Stepwise mutation of an antibody Fv against UPF0235 protein GH146_00215

The target was UPF0235 protein GH146_00215, used as this sequence: MRLQETAQGVVLDVYVKPNSKEFRLELDEGELVVLCREAPVKGKVNKELLKKFSRLFGRKVELVSGFTSRQKKFLISDIEVDEVNRILASASNTR

The starting Fv, numbered sequentially along each chain, was: VH: EVQLVESGGGLVQPGGSLRLSCAASGFTSRINYMHWVRQAPGKGLEWVAYIRLSDGSTSYADSVKGRFTISADTSKNTAYLQMNSLRAEDTAVYYCARIESTRDSTNFYWGQGTLVTVSS VL: DIQMTQSPSSLSASVGDRVTITCRASQSIDRMLAWYQQKPGKAPKLLIYSASSLASGVPSRFSGSRSGTDFTLTISSLQPEDFATYYCQQLFQLPFTFGQGTKVEIK

Here is the predicted structure of the unmutated complex.
Amino acid sequence: MRLQETAQGVVLDVYVKPNSKEFRLELDEGELVVLCREAPVKGKVNKELLKKFSRLFGRKVELVSGFTSRQKKFLISDIEVDEVNRILASASNTR
Amino acid sequence: EVQLVESGGGLVQPGGSLRLSCAASGFTSRINYMHWVRQAPGKGLEWVAYIRLSDGSTSYADSVKGRFTISADTSKNTAYLQMNSLRAEDTAVYYCARIESTRDSTNFYWGQGTLVTVSS
Amino acid sequence: DIQMTQSPSSLSASVGDRVTITCRASQSIDRMLAWYQQKPGKAPKLLIYSASSLASGVPSRFSGSRSGTDFTLTISSLQPEDFATYYCQQLFQLPFTFGQGTKVEIK
């Protein structure tokens, strides 16, 4: 399951592809793949993701798992699952 | 300024009922969840229930399931805790709480609490 | 249910001391752990969320850390206003359980 409801907000599972030409979200059957421009140098990919997700959701976003892994979990505070799904659907199909 | 204000506490006999209110004011963002947490005199904190305000979905601690009902009136930014079949072990200060987030920060807000005493 | 075991249940310390309080979760809760301070007759106040994130307005002498399912609240130099009871809470899954509390008293 890609989204988990918690007391603080929603946990989002993502798979990260670094060194991409552009930042892009790909959503396929509940799996979220995020293309990041930054190299997989510790900290740079994480900083790009936190900045982009905070802007996208309008909420505080924190990395809660996968600091050195391509499989990462982000907590989006003060948001409901349906709102996260709506935002991801809109952002991932903009081509 | 933001605040949560609980009301409705008091003295009630075992088997009785009370209805608590939690009024929210001053928040600039929509409230997504409201929680109730209680603390018996001289004891620790116990999570009791929450409500998701968008669809009214609720969840309860096992100790109160079937006896307590959380509800909300979103037009008044107010959550309620209906407490039925009260027992002595329900004696506590009852707090409401919410989490609010902006892009830059996350804050947990608590009311000042309302005392419920269940005694013969 | 996830059990939160907090230790010690009480401690005595002097102003300026380094204080460490621990909380162990009975299963993984990722980083979904909050620390609260509570003074007599008052509501709890958030100190730390997400294991290590300092809440707004909380002095930098407070810090949180995680090792697996063991979580630590540290006060680097205890101040007179820090004498209180401290609680941890897991925010990972229902029911969102608390530790039993740690009372920090003046020596």

All structures and outcomes were computed rather than measured, with each mutation judged by how a structure-predicting model scored the interface.

Step 1 introduced heavy-chain R30A in CDR-H1, where the arginine formed a salt bridge with target E83. The variant was inferior by the score to the starting design, which was kept. Alanine made no stable contact, and a new hydrogen bond from light-chain Y49 to target K60 apparently did not make up for the lost charge pair.

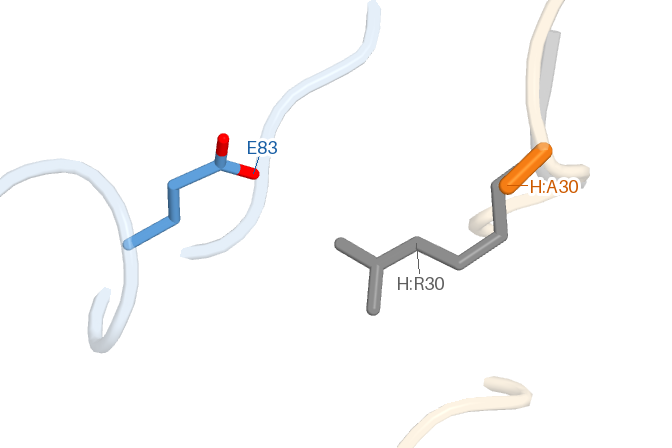
Heavy-chain R30A beside target E83, with the old side chain gray, the new one orange and target residues blue. The close-ups each come from a single predicted structure, whose polar contacts are dashed; a bond that most other predictions lack is treated as absent in the text.

Step 2 combined heavy-chain S54F in CDR-H2 with I99T in CDR-H3. The serine hydrogen-bonded to target E80, and the isoleucine rested against target Q8. By the score the pair was far inferior, and it was dropped. The complex could not be placed with confidence. Phenylalanine cannot replace the serine's hydrogen bond and threonine offers less nonpolar surface, but their effects were not separated.

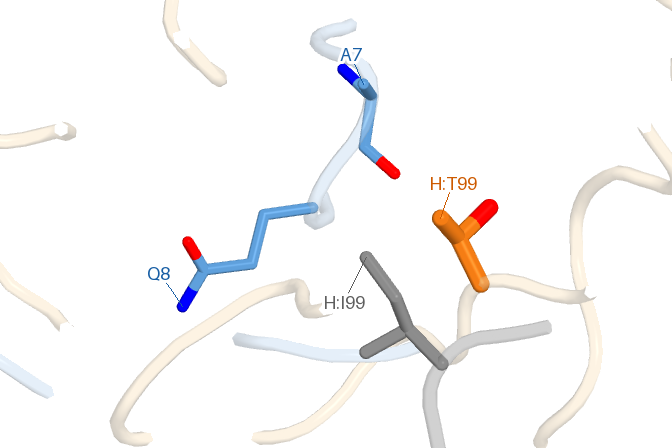
Heavy-chain I99T, overlaid on the earlier pose, with target A7 and Q8.

In step 3, heavy-chain Y50R replaced a CDR-H2 tyrosine that hydrogen-bonded to target E5. This proved far inferior and was discarded. No reliable binding mode was predicted. Although arginine can pair with glutamate, heavy-chain R52 already did so, and a second long cation may have crowded the site.

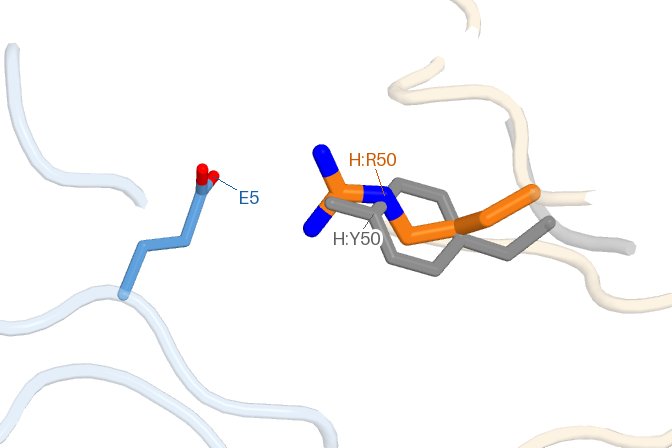
Heavy-chain Y50R with target E5.

Step 4 paired heavy-chain S29I with S101G. S29 only grazed target D78, whereas S101 in CDR-H3 lay against target S77 and hydrogen-bonded to the K60 backbone and, through its own backbone, to D78. The score fell far below that of the starting design, which remained the best design so far. The pose became uncertain. Glycine may have loosened a well-anchored loop, though S29I could also have contributed.

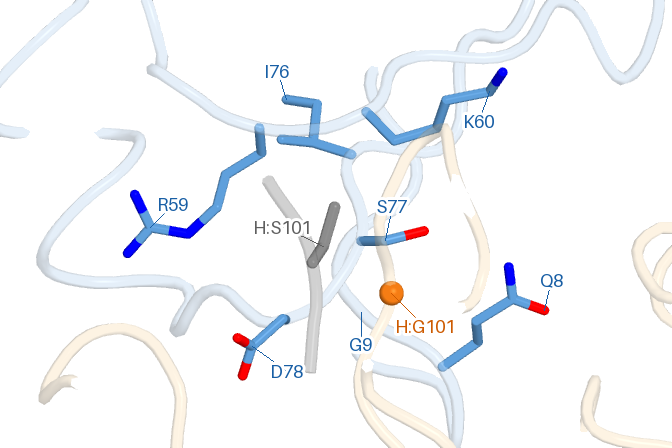
Heavy-chain S101G, overlaid on the earlier pose, near target K60, S77 and D78.

Step 5 tested light-chain M32L in CDR-L1, where methionine packed against target T6 and L75. The variant was superior by the score and became the best design so far. Leucine kept both contacts and added target V11 and V64. Its branched side chain probably fitted this largely nonpolar strand surface more fully than the unbranched methionine.

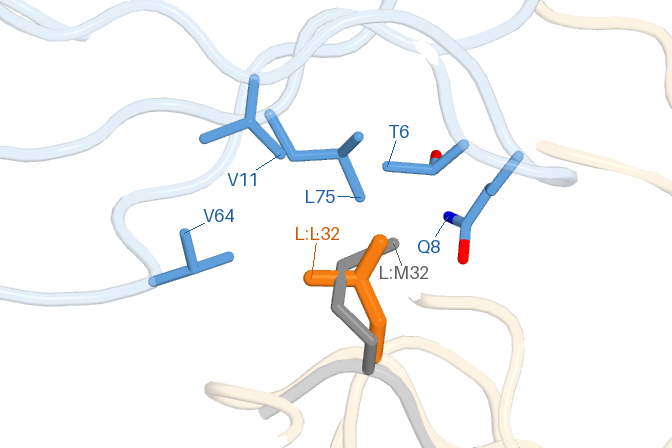
Light-chain M32L among target T6, V11, V64 and L75.

Step 6 made heavy-chain Y50H and R103Q. In the best design so far, Y50 only brushed target E5, while R103 in CDR-H3 lay against target R55 and G58 and hydrogen-bonded through its backbone to target S54. The result was inferior and was not retained. Histidine had no lasting contact, and glutamine merely skimmed target S54, G58, R59 and K60. The arginine's packing may have been useful despite the positive charge of nearby R55, but neither mutation was tested alone.

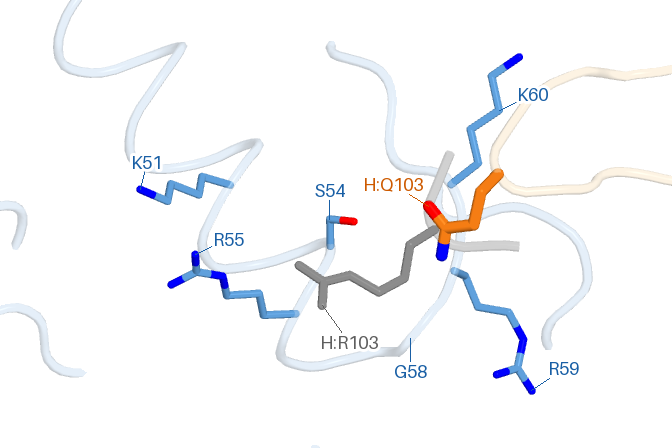
Heavy-chain R103Q near target S54, R55, G58, R59 and K60.

Step 7 introduced light-chain L91M in CDR-L3. The leucine packed against target A7 and shared a backbone-to-backbone hydrogen bond with it. By the score methionine was superior, and it was carried forward with L32. Both interactions persisted and none was added, so the contacts did not explain the gain.

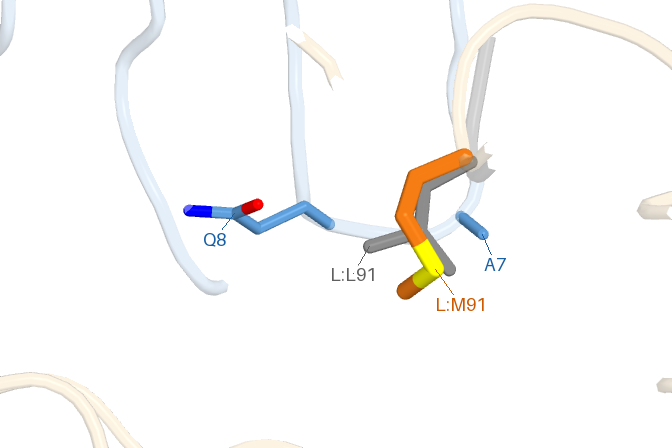
Light-chain L91M beside target A7 and Q8.

In step 8, heavy-chain T102Y altered a CDR-H3 residue whose backbone hydrogen-bonded to that of target K60. The variant was far inferior to the best design so far and was set aside. It gave no dependable pose. A backbone bond requires close approach, which the large ring may have prevented.

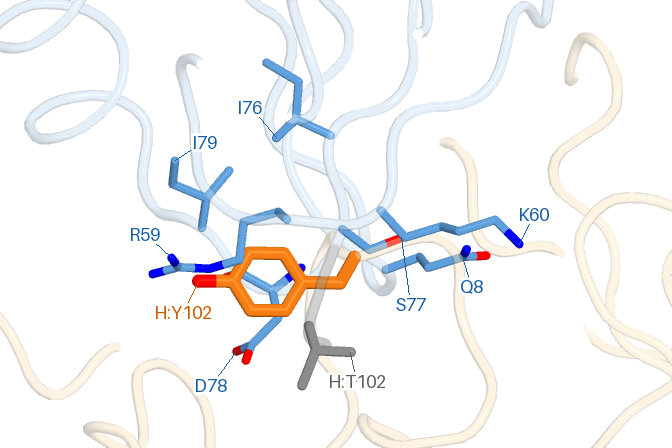
Heavy-chain T102Y, overlaid on the earlier pose, near target R59, K60, S77 and D78.

Step 9 combined light-chain D30Y in CDR-L1 with F92L in CDR-L3. The aspartate touched target V64 and formed a salt bridge with K73, and the phenylalanine packed on target Q4 with a backbone hydrogen bond to it. The score ranked the pair superior, and both joined the best design so far. Tyrosine packed against V64 and K73, leucine kept the Q4 packing without the hydrogen bond, and heavy-chain T106 gained contact with target S77. A ring lying against valine and the lysine's hydrocarbon stem may have outweighed the salt bridge, although the credit could not be divided between the mutations.

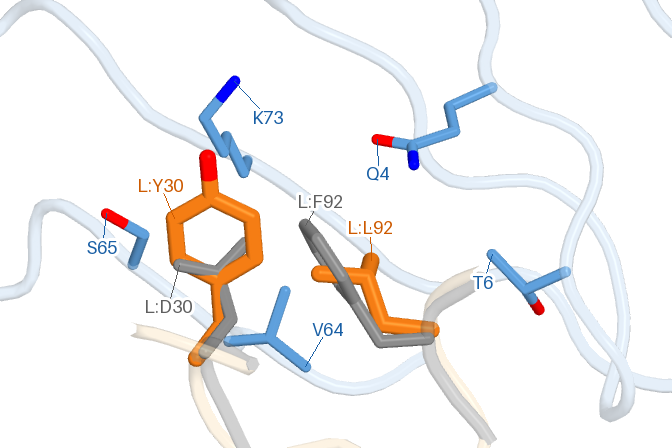
Light-chain D30Y and F92L with target Q4, V64 and K73.

Step 10 tested heavy-chain F108T in CDR-H3, where the ring rested on target Q8. Threonine was inferior by the score, so phenylalanine stayed. The smaller side chain made no persistent contact, probably because it could not reach the glutamine.

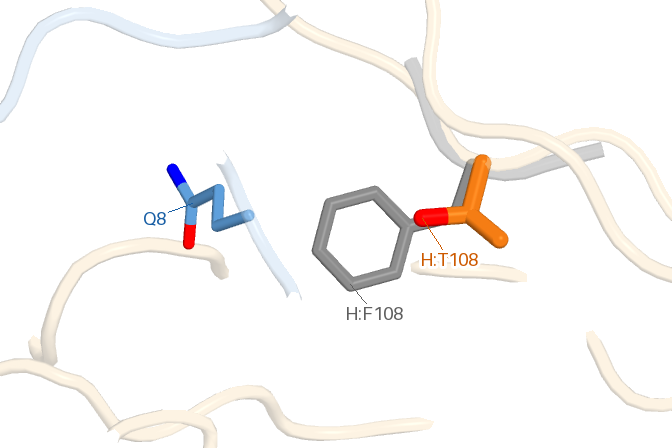
Heavy-chain F108T with target Q8.

Step 11 made light-chain L92G, changing the leucine that packed against target Q4. This was far inferior and was rejected. Glycine formed a backbone hydrogen bond to Q4 but lost the packing. Heavy-chain T106 also lost its hydrogen bond and packing with target S77, and light-chain L32 lost target V11. A side chain here seemed to help seat the wider interface.

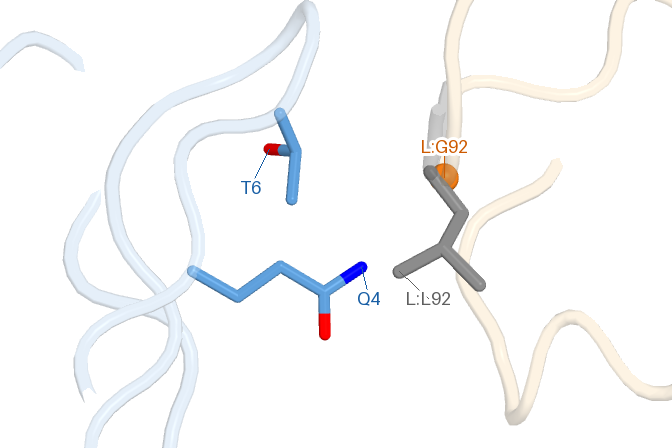
Light-chain L92G near target Q4 and T6.

Step 12 paired heavy-chain S101Y with light-chain Y30H. The serine hydrogen-bonded to target K60 and D78 and packed on S77 and D78, while the tyrosine lay against target V64 and K73. The pair was far inferior by the score and was not kept. Y101 hydrogen-bonded to target Q8 and touched Q8, K60 and S77, and H30 contacted target S65 and K73. Heavy-chain T106 gained a hydrogen bond to K60, and light-chain M91 reached Q8. However, three heavy-chain contacts disappeared: Y33 with target E80, Y50 with E5, and the T102 backbone bond with K60. The larger residue at 101 may have displaced the heavy chain, though Y30H could share responsibility.

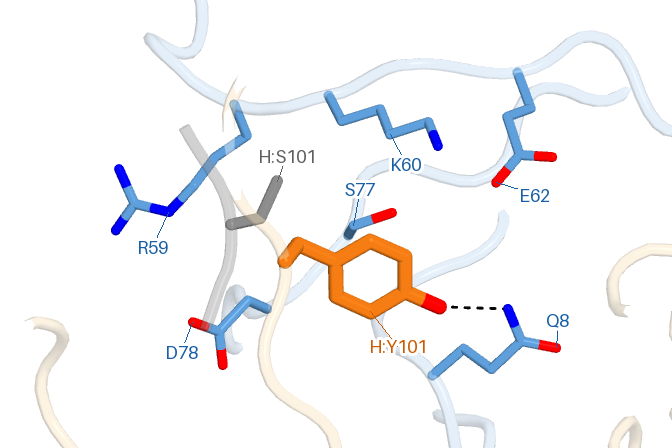
Heavy-chain S101Y near target Q8, K60, S77 and D78.

In step 13, light-chain S50H replaced a CDR-L2 serine that hydrogen-bonded to both target Q8 and E62. The score marked it far inferior, and serine was retained. No trustworthy pose emerged. Histidine can also form hydrogen bonds, but was probably too large to bridge the same partners.

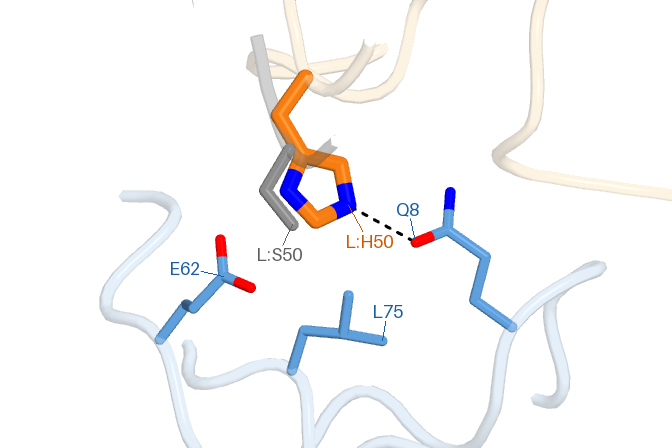
Light-chain S50H with target Q8, E62 and L75.

Step 14 combined heavy-chain I99T and D104R in CDR-H3. The isoleucine packed against target Q8, and the aspartate had only marginal contact with target K60. This variant was inferior, leaving the best design so far unchanged. Threonine hydrogen-bonded to the target A7 backbone, the arginine's backbone bonded to K60, and light-chain Y30 gained target S65. Lost Q8 packing or a positive charge near K60 could each have offset these additions.

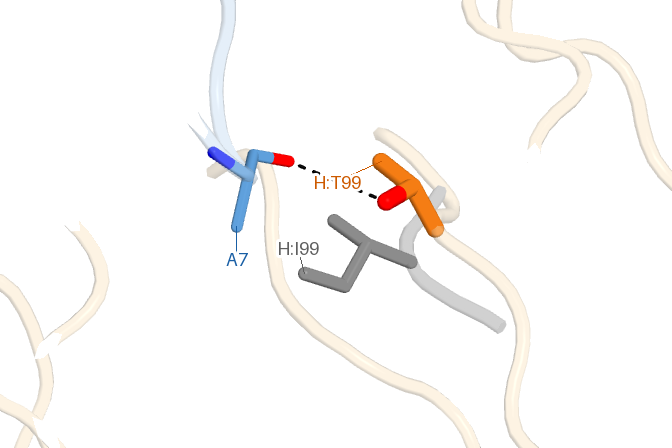
Heavy-chain I99T near target A7, with the earlier binder overlaid on the new pose.

Step 15 introduced heavy-chain Y33R in CDR-H1, where tyrosine hydrogen-bonded to target E5 and packed against E5 and E80. By the score it was far inferior, and it was abandoned. The model found no convincing arrangement of the complex. As at heavy-chain position 50, a complementary charge apparently could not substitute for the tyrosine's shape and hydroxyl.

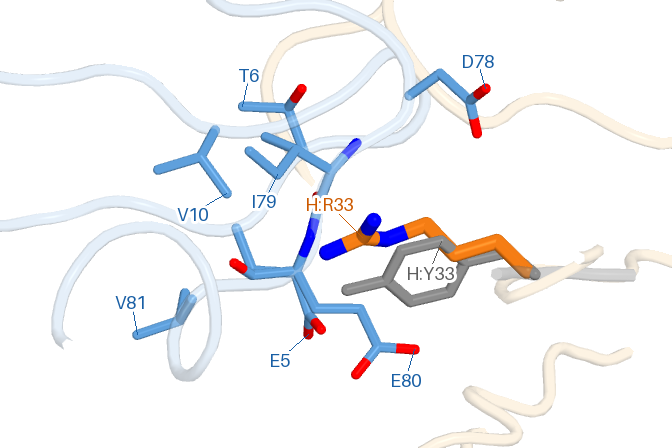
Heavy-chain Y33R, overlaid on the earlier pose, near target E5 and E80.

Step 16 made light-chain L32M and L92F, restoring two starting residues. L32 packed on target T6, V11, V64 and L75, and L92 on target Q4. The double reversion was inferior by the score, so both leucines stayed. Methionine lost V64 and phenylalanine kept Q4, while light-chain Y30 gained target S65 and heavy-chain T106 lost its packing on S77. This agreed with step 5 but did not isolate position 92.

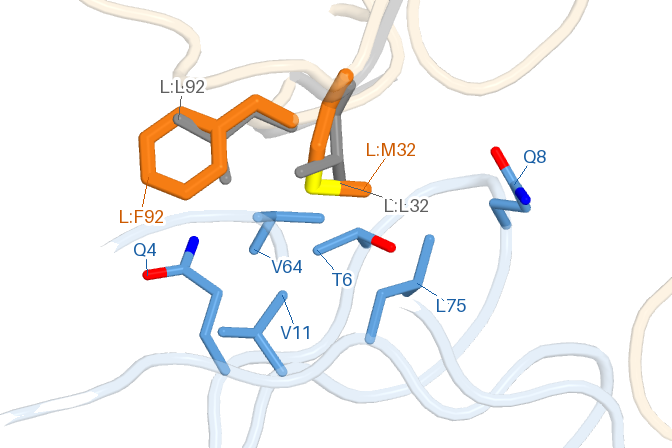
Light-chain L32M and L92F with target Q4, T6, V11, V64 and L75.

Step 17 paired heavy-chain E100D in CDR-H3 with light-chain M91Y. The glutamate scarcely contacted target D78, while the methionine packed on target A7 and bonded to its backbone. The pair was far inferior and was discarded. Its pose could not be predicted confidently. Tyrosine may have been too bulky for a site that accepted leucine and methionine, although E100D could not be excluded.

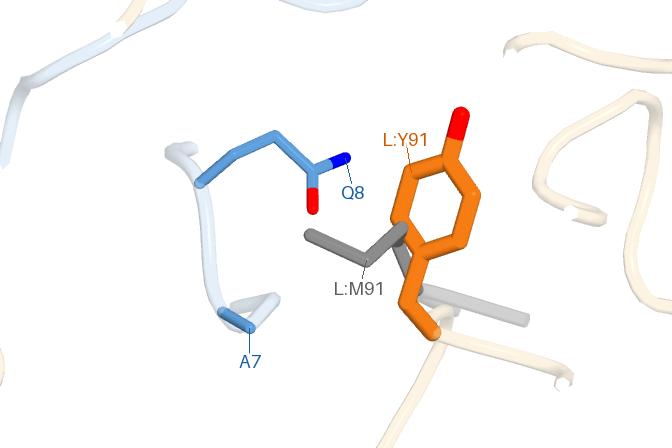
Light-chain M91Y beside target A7 and Q8.

The best design overall came from step 9 and carried light-chain D30Y, M32L, L91M and F92L with an unchanged heavy chain. It was far superior to the starting design by the score, and its interface was predicted with confidence. Its sequence was: VH: EVQLVESGGGLVQPGGSLRLSCAASGFTSRINYMHWVRQAPGKGLEWVAYIRLSDGSTSYADSVKGRFTISADTSKNTAYLQMNSLRAEDTAVYYCARIESTRDSTNFYWGQGTLVTVSS VL: DIQMTQSPSSLSASVGDRVTITCRASQSIYRLLAWYQQKPGKAPKLLIYSASSLASGVPSRFSGSRSGTDFTLTISSLQPEDFATYYCQQMLQLPFTFGQGTKVEIK

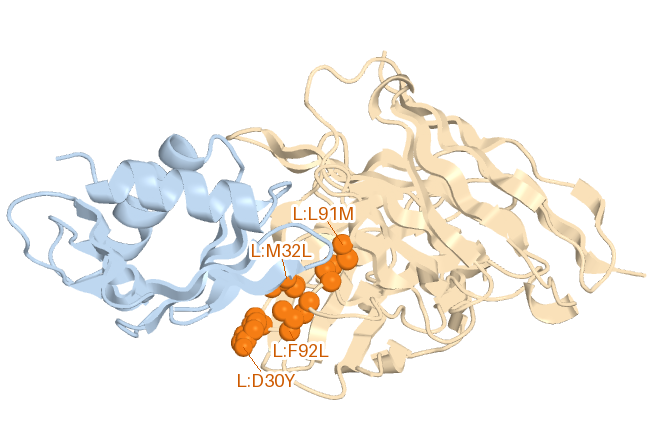
The final complex, with the target pale blue, the binder pale orange and the side chains that differ from the start as orange spheres.

In the light chain, the predictions favored nonpolar packing against the target's strands and adjoining loop: leucine at 32 on T6, V11, V64 and L75, methionine at 91 on A7, and, as a pair, tyrosine at 30 on V64 and K73 with leucine at 92 on Q4. They also favored the small light-chain S50 between target Q8 and E62.

In the heavy chain, the favored design met the target's acidic residues with R30 at E83, R52 at E5, N32 and R98 at D78, and S54 at E80, while tyrosines 33 and 50 hydrogen-bonded to E5. The small S101 and T102 held CDR-H3 against the target K60 backbone, and I99 and F108 covered target Q8. The predictions disfavored exchanging those tyrosines for arginine, placing rings at heavy-chain 102 or light-chain 50, and trimming the contacting side chains at heavy-chain 30 and 108 or light-chain 92. Rings at heavy-chain 54 and 101 or light-chain 91 also appeared unfavorable, but were tested only alongside other mutations.